The starting design is a nanobody that meets its target, an N-acetyltransferase from Mucilaginibacter, mainly through its CDR3 loop.

Target sequence: MNPLNPIIVLIKNEERHHAGSFYVEEDGKRVAEMRYLIRDGIMNIYHTEVKPDLGGHKIGFQLVETGVKFARENNLQILPTCSFARSVFDRTPEFADVRVQEEEE

Starting nanobody: QVQLVESGGGSVQAGGSLRLSCAASGSGFSSYAFGWFRQAPGKEREGVAALRPSSGRTYYANSVKGRFTVSLDNAKNTVYLQMNSLKPEDTALYYCAANFFLIRLRRLNESVDYWGQGTQVTVSA

Structure prediction before any mutation:
Amino acid sequence: MNPLNPIIVLIKNEERHHAGSFYVEEDGKRVAEMRYLIRDGIMNIYHTEVKPDLGGHKIGFQLVETGVKFARENNLQILPTCSFARSVFDRTPEFADVRVQEEEE
Amino acid sequence: QVQLVESGGGSVQAGGSLRLSCAASGSGFSSYAFGWFRQAPGKEREGVAALRPSSGRTYYANSVKGRFTVSLDNAKNTVYLQMNSLKPEDTALYYCAANFFLIRLRRLNESVDYWGQGTQVTVSA
């Protein structure tokens, strides 16, 4: 049990032809999104954007966390190439099970 | 999609230096792995250096380690290859390459998504 769970927002997923976005809507407008591409079992998270007035680090973390859950469910490994996603993975050892190993040895 | 244009090739005497540039156009520059390949006449194309902008990690083939340095300029979407202490065996057509899903830079030889047209480097004894 994790008593420090972050505030939960509704995150949707739109995926077409191995490309997609996890996103948050407010009044029909996308106010946050995390874009990805999938090929050969690898999910490259290449863009994360959150409107400045939404406390972006909390929502951005929840987007990455949702991507991690999606990757676990679909037997994917994540290559986090956008700077925000990379920083989340760097500081969140709990996500390491789905992070690609970029170094050998 | 990305398009790659190399420049900076030329002729130089052994011991000299050259800097190659690879200008990338299109979206997603920081999310690609970039590499430099070379192909001498009659030989297989080989990867010599690679860089991942998102992590700053680099890779060098043993034949160029210590002499070549790969770098980038994010503002110009450009990757560079600084070649020092050049030898006649470095003579080749040099290509810039990009791969969106490459995990380990040392494996760049196994897959390339986009190639440049190449720039000639000639090193005379």

In CDR3, Phe100 and Phe101 lie against the target's strands, between them covering Leu37, Ile38, Arg39, Ile42, Asn44 and Tyr46, while Asp113 forms a salt bridge with the target's Arg39. The nanobody's Arg52, Arg57 and Arg106 pair with Glu102, Glu103 and Glu104 in the target's acidic tail. Its Ser31 and Ser54 hydrogen-bond to the target's Thr81 and Arg86, respectively.

All structures and binding outcomes here are predictions, untested by experiment. Numbering is sequential along each chain, with no antibody scheme. Every mutation is made in the nanobody, on the current lead.

Is phenylalanine 100 to threonine a gain, a loss or no change? A predicted loss. The CDR3 ring rests on the target's Leu37 and Tyr46, and its backbone hydrogen-bonds to Asn44. The mutant cannot be placed reliably, probably because threonine is too short and polar to cover that surface.

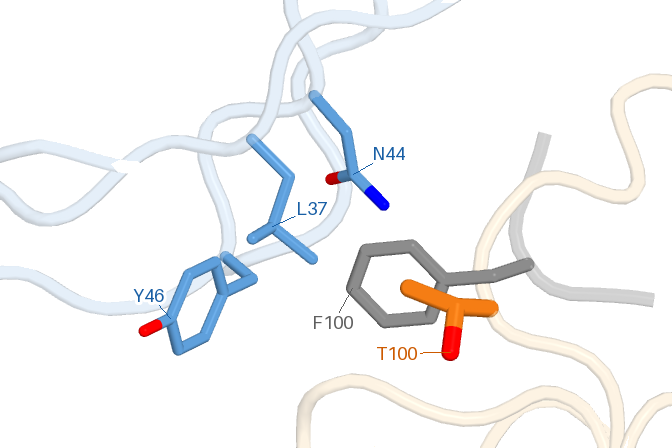
Phenylalanine 100 to threonine beside the target's Leu37, Asn44 and Tyr46, with the old side chain gray, the new one orange and target residues blue. These views use one predicted model apiece and draw its polar contacts as dashes; the text counts only contacts that most of the models share.

Would you expect serine 31 to leucine to destabilise the complex? Yes, it is likely destabilised. This CDR1 serine touches the target's Tyr46 and hydrogen-bonds to Thr81. Leucine has no hydroxyl and needs more room, which may explain why the mutant's position is uncertain.

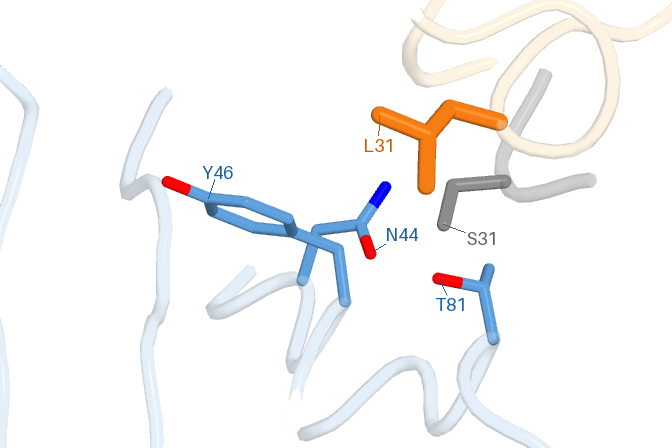
Serine 31 to leucine, with the target's Asn44, Tyr46 and Thr81.

Does phenylalanine 100 to glutamate, with leucine 102 to glycine, improve on the current lead? No, it is a predicted step backward. Glutamate brings charge where a ring covered the target's Leu37 and Tyr46, and glycine removes a CDR3 side chain that grazed its Leu79. No dependable pose emerges, and either mutation could be responsible.

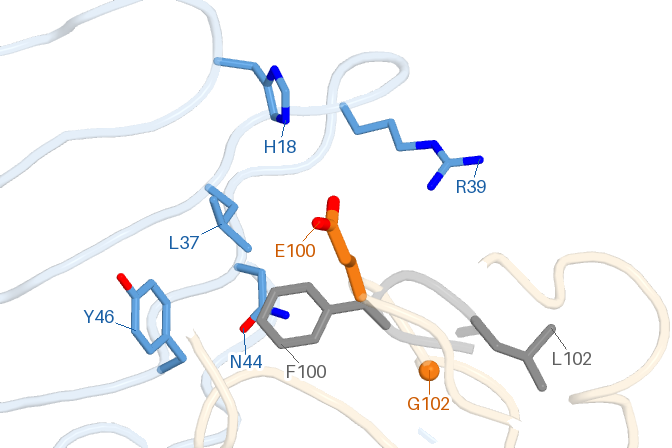
Phenylalanine 100 to glutamate and leucine 102 to glycine, with the target's Leu37, Asn44 and Tyr46.

Gain, loss or no change from serine 54 to glutamate with phenylalanine 101 to glutamate? A loss, as modelled. Ser54, in CDR2, adjoins the target's Thr81 and Arg86, while Phe101 spans Leu37 to Arg39, Ile42 and Asn44. Both sites have an arginine nearby, yet the mutant finds no convincing fit. Burying charge against hydrophobic residues may be too costly.

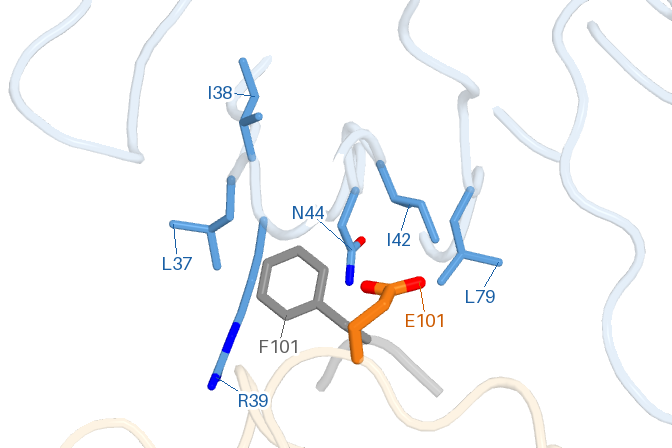
Phenylalanine 101 to glutamate, with the target's Leu37, Arg39 and Ile42.

Should serine 31 to threonine with asparagine 99 to threonine destabilise the complex? Yes, it probably does. Asn99, in CDR3, only brushes the target's Arg39, and threonine at 31 keeps a hydroxyl that could bond to the target's Thr81. Still, the pose is unresolved. Branching near the backbone may crowd either site.

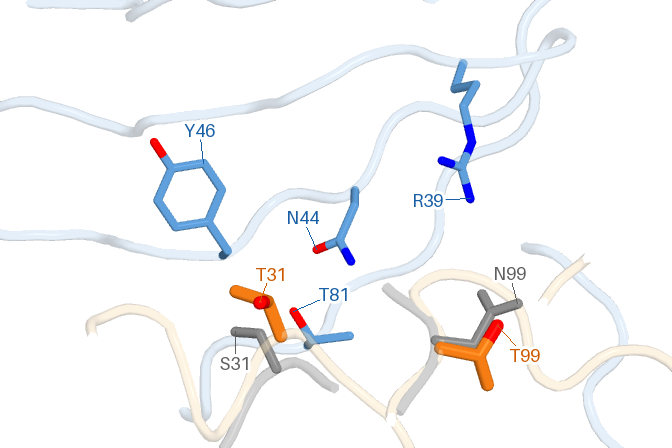
Serine 31 and asparagine 99 to threonine, overlaid on the earlier pose, with the target's Arg39, Tyr46 and Thr81.

Is serine 31 to isoleucine with arginine 106 to glycine an improvement? No, predicted binding falls back. The mutant gives up both the hydroxyl that bonds to the target's Thr81 and the charge that pairs with its Glu104, and has no trustworthy pose. All three larger residues at 31 have appeared in poorer mutants, though only leucine was tested alone.

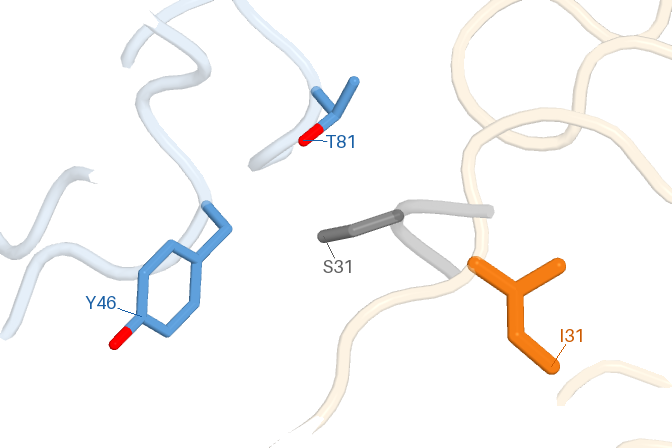
Serine 31 to isoleucine, overlaid on the earlier pose, with the target's Tyr46 and Thr81.

Do glycine 28 to isoleucine and leucine 102 to isoleucine bring a gain, a loss or no change? A predicted gain, making this mutant the current lead. Gly28, in CDR1, had no steady contact, whereas isoleucine reaches the target's Tyr46. Ile102 skims the target's Leu79 much as leucine did. The added hydrophobic contact is a plausible cause, but the two mutations are not separated.

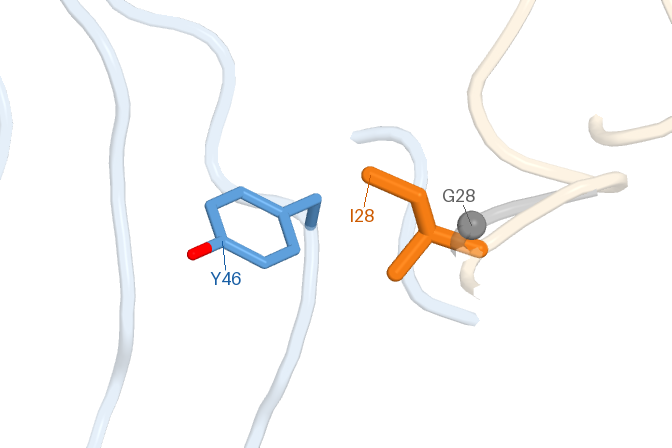
Glycine 28 to isoleucine, with the target's Tyr46.

Would you expect asparagine 99 to serine to destabilise the complex? No, it is likely stabilised, and the mutation joins the current lead. Either side chain only grazes the target's Arg39, so the benefit seems indirect. The nanobody's Ile102 settles against the target's Leu79, and Arg52 against Glu102. Ser31 trades its hydrogen bond with the target's Thr81 for simple contact, Ser54 leaves Thr81, and Ile28 leaves Tyr46. A smaller residue may let CDR3 seat differently.

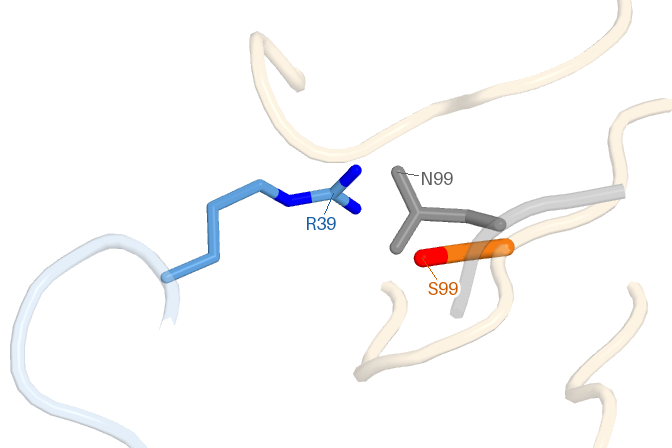
Asparagine 99 to serine, with the target's Arg39.

Does serine 54 to aspartate with phenylalanine 101 to tyrosine improve on the current lead? No, it is a large predicted step backward. Ser54 hydrogen-bonds to the target's Arg86, which aspartate might seem to suit, and tyrosine keeps the ring that covers Leu37 and Ile42. Yet the mutant cannot be docked with confidence, and the old contacts do not reveal why.

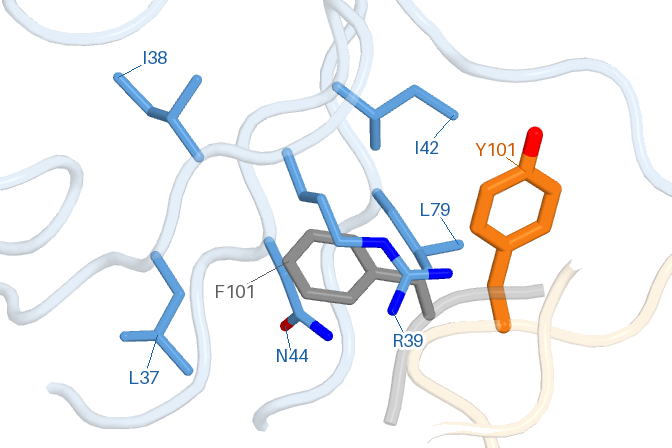
Phenylalanine 101 to tyrosine, with the target's Leu37, Arg39 and Ile42.

Gain, loss or no change from arginine 52 to histidine with aspartate 113 to leucine? A large predicted loss. Arg52, in CDR2, pairs with the target's Glu102, and Asp113 with its Arg39. Histidine is shorter and mostly neutral, and leucine is uncharged, so both salt bridges presumably go. No reliable pose remains.

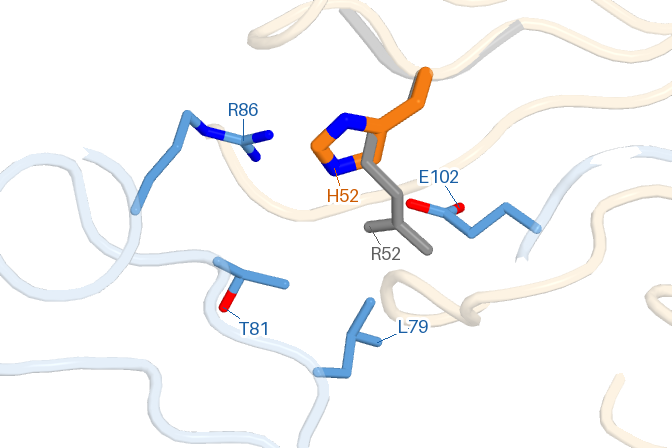
Arginine 52 to histidine, overlaid on the earlier pose, with the target's Leu79 and Glu102.

Would tyrosine 59 to arginine with phenylalanine 101 to glutamate destabilise the complex? Yes, it is likely much less stable. Tyr59, in CDR2, lies along the target's Glu102 and Glu103, where arginine looks complementary. But the mutant also loses the ring over the target's Leu37 and Ile42, and its placement is unclear. Any charge benefit seems insufficient.

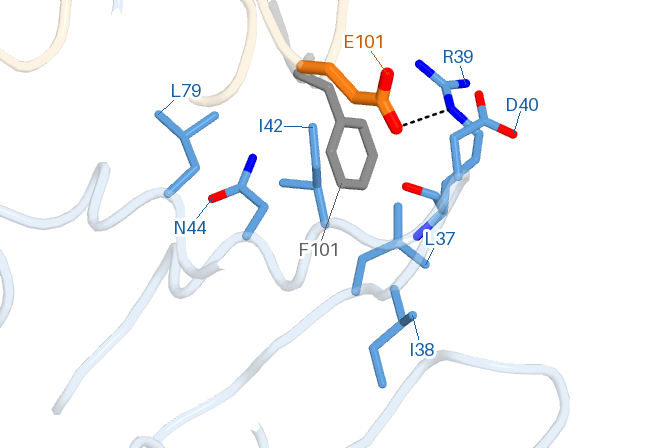
Phenylalanine 101 to glutamate, with the target's Leu37, Arg39 and Ile42.

Is serine 55 to arginine with leucine 105 to isoleucine an improvement? No, predicted binding is far worse. Ser55, in CDR2, rests against the target's Arg86. Arginine there forms a salt bridge with the target's Glu102 but also approaches its Arg99, a likely repulsion. The nanobody's Ile105 only brushes the tail, which leucine did not steadily touch. Some contacts appear elsewhere, but Ile102 leaves the target's Leu79 and Ser111 loses a backbone hydrogen bond to its Arg39.

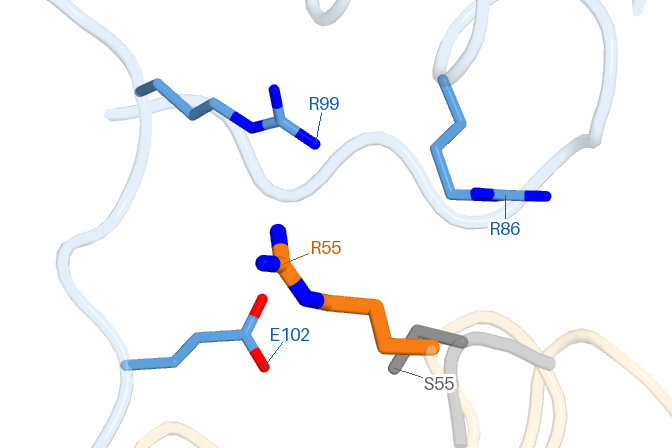
Serine 55 to arginine, with the target's Arg86, Arg99 and Glu102.

Are serine 99 to phenylalanine and aspartate 113 to glutamine a gain, a loss or no change? A large loss in the prediction. Both positions neighbour the target's Arg39. Glutamine cannot keep the salt bridge, and phenylalanine adds bulk where a smaller residue helped. Either could explain the lack of a settled pose.

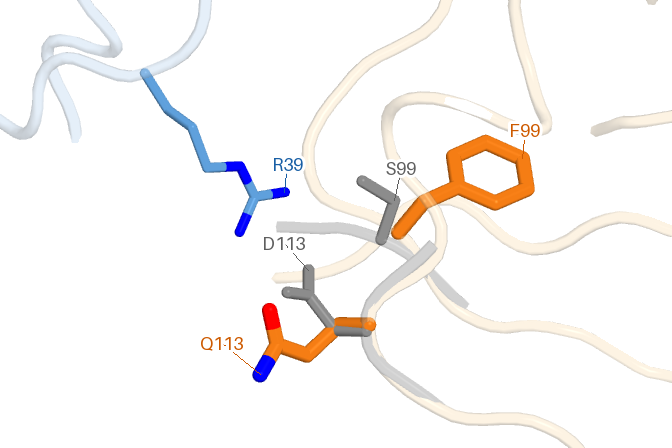
Serine 99 to phenylalanine and aspartate 113 to glutamine, overlaid on the earlier pose, with the target's Arg39.

Would you expect serine 55 to phenylalanine with phenylalanine 101 to aspartate to destabilise the complex? Yes, it is likely destabilised severely. A ring replaces the small residue beside the target's Arg86, and a short acid replaces the ring on its Leu37 and Ile42. The mutant has no credible pose, like both mutants with glutamate at 101.

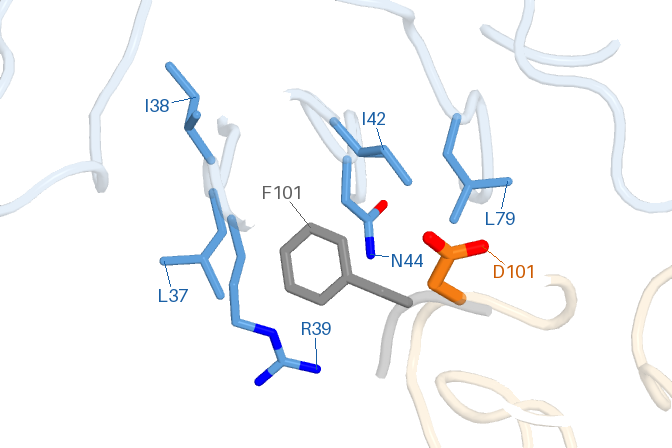
Phenylalanine 101 to aspartate, overlaid on the earlier pose, with the target's Leu37, Arg39 and Ile42.

Does serine 55 to glycine with isoleucine 102 to glycine improve on the current lead? No, it is a big computed step backward. The mutant strips away the side chains touching the target's Arg86, Leu79 and Glu102, and cannot be positioned reliably. Lost contact and looser loops could both contribute.

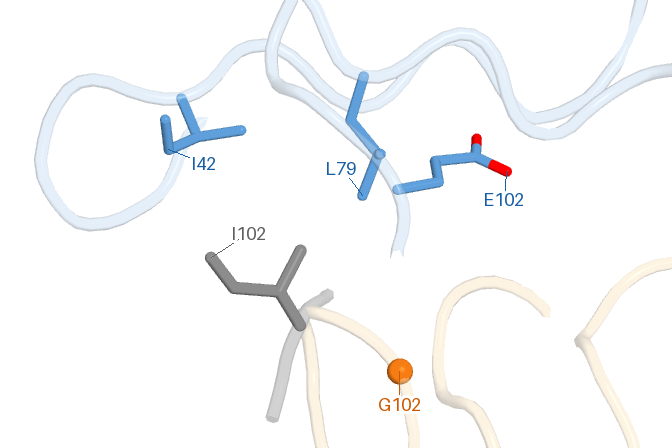
Isoleucine 102 to glycine, with the target's Ile42, Leu79 and Glu102.

Gain, loss or no change from tyrosine 59 to alanine with phenylalanine 101 to leucine? A large predicted loss. Alanine only skims the tail that tyrosine lay along. Leucine keeps the target's Arg39 but loses Leu37, Ile42 and Asn44, and the nanobody's Ile102 slips off Leu79. Hydrophobicity alone seems unable to replace the ring's reach, though the alanine may share the blame.

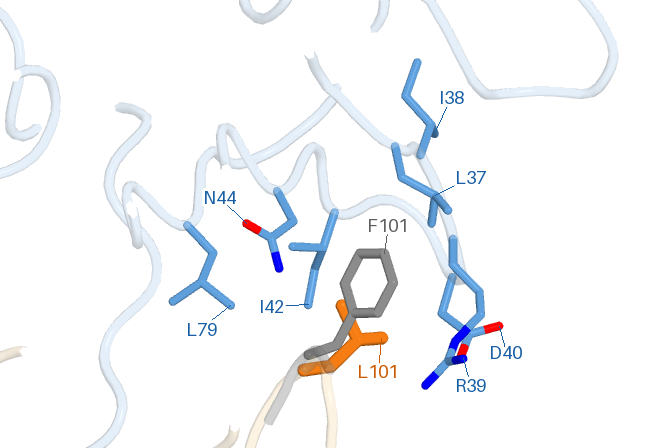
Phenylalanine 101 to leucine, with the target's Leu37, Arg39, Ile42 and Asn44.

Should phenylalanine 100 to alanine with serine 111 to glutamate destabilise the complex? Yes, it is likely far less stable. Ser111, in CDR3, bonds through its backbone to the target's Arg39, which glutamate could in principle attract. Alanine, however, offers little to the target's Leu37 and Tyr46. As with the other replacements of Phe100, the pose is uncertain.

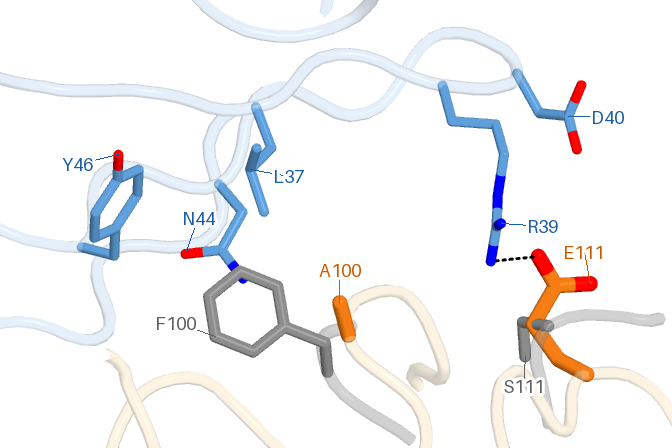
Phenylalanine 100 to alanine and serine 111 to glutamate, with the target's Leu37, Arg39 and Tyr46.

Is serine 111 to valine an improvement? No, it is a major predicted step backward. The backbone hydrogen bond to the target's Arg39 fades to a glancing contact, perhaps because the branched side chain shifts the loop. The nanobody's Ile103 gains the target's Ile42 and Val100, and Ser54 regains Thr81, but all three contacts that arrived with Ser99 are lost.

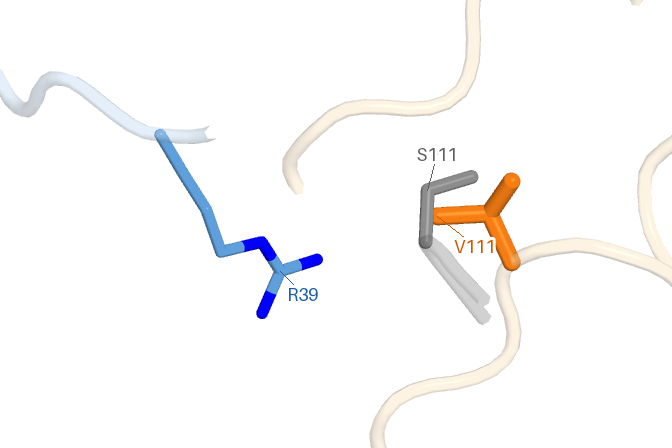
Serine 111 to valine, with the target's Arg39.

Do serine 31 to glycine and serine 55 to threonine bring a gain, a loss or no change? A predicted gain, and both enter the current lead. Their contacts with the target's Thr81 and Arg86, respectively, become lighter, while the nanobody's Arg104 comes to rest on the target's Glu104. Relieving crowding at 31 would fit the poorer results with larger residues there, but neither mutation can be credited alone.

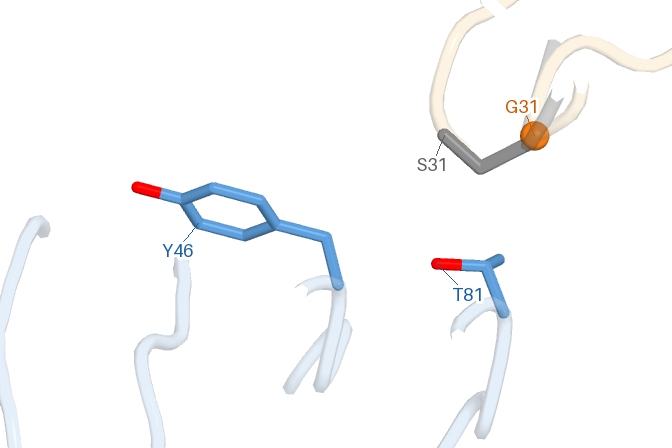
Serine 31 to glycine, with the target's Tyr46 and Thr81.

This mutant is the best overall, carrying Ile28, Gly31, Thr55, Ser99 and Ile102. It is predicted to bind far better than the starting design, with moderate confidence in the modelled interface.

Final nanobody: QVQLVESGGGSVQAGGSLRLSCAASGSIFSGYAFGWFRQAPGKEREGVAALRPSTGRTYYANSVKGRFTVSLDNAKNTVYLQMNSLKPEDTALYYCAASFFIIRLRRLNESVDYWGQGTQVTVSA

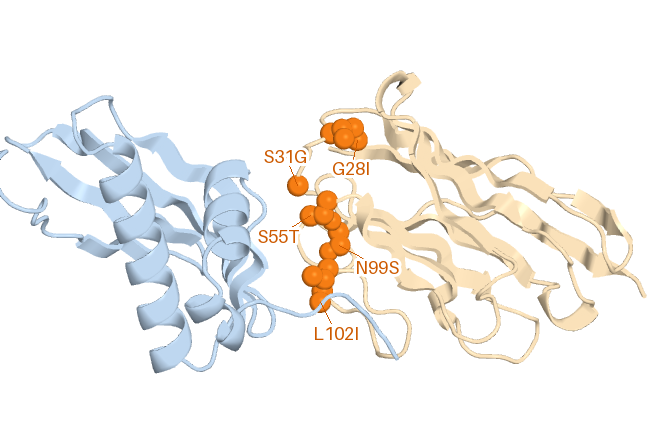
The final complex, with the target pale blue, the nanobody pale orange and side chains that differ from the start as orange spheres.

For this target, the predictions favor a hydrophobic CDR3 core on the strands: Phe100 on the target's Leu37 and Tyr46, Phe101 across Leu37 to Arg39, Ile42 and Asn44, and an aliphatic residue at 102 against Ile42 and Leu79. Around that core they favor matching charges, with the nanobody's Asp113 at the target's Arg39, and Arg52 and Arg106 at the tail's Glu102 and Glu105. The nanobody's Tyr59 and Arg104 also line the tail, and Ser111 supplies a backbone bond to the target's Arg39.

Small residues are favored at nanobody positions 31, 55 and 99. The predictions argue against replacing either phenylalanine, putting glycine at 102 or valine at 111, removing the salt bridges, or bringing positive charge near the target's Arg99. Because most mutants carry two mutations, the firmest lessons are the isolated ones: keep Phe100 and Ser111, avoid leucine at 31, and prefer serine to asparagine at 99.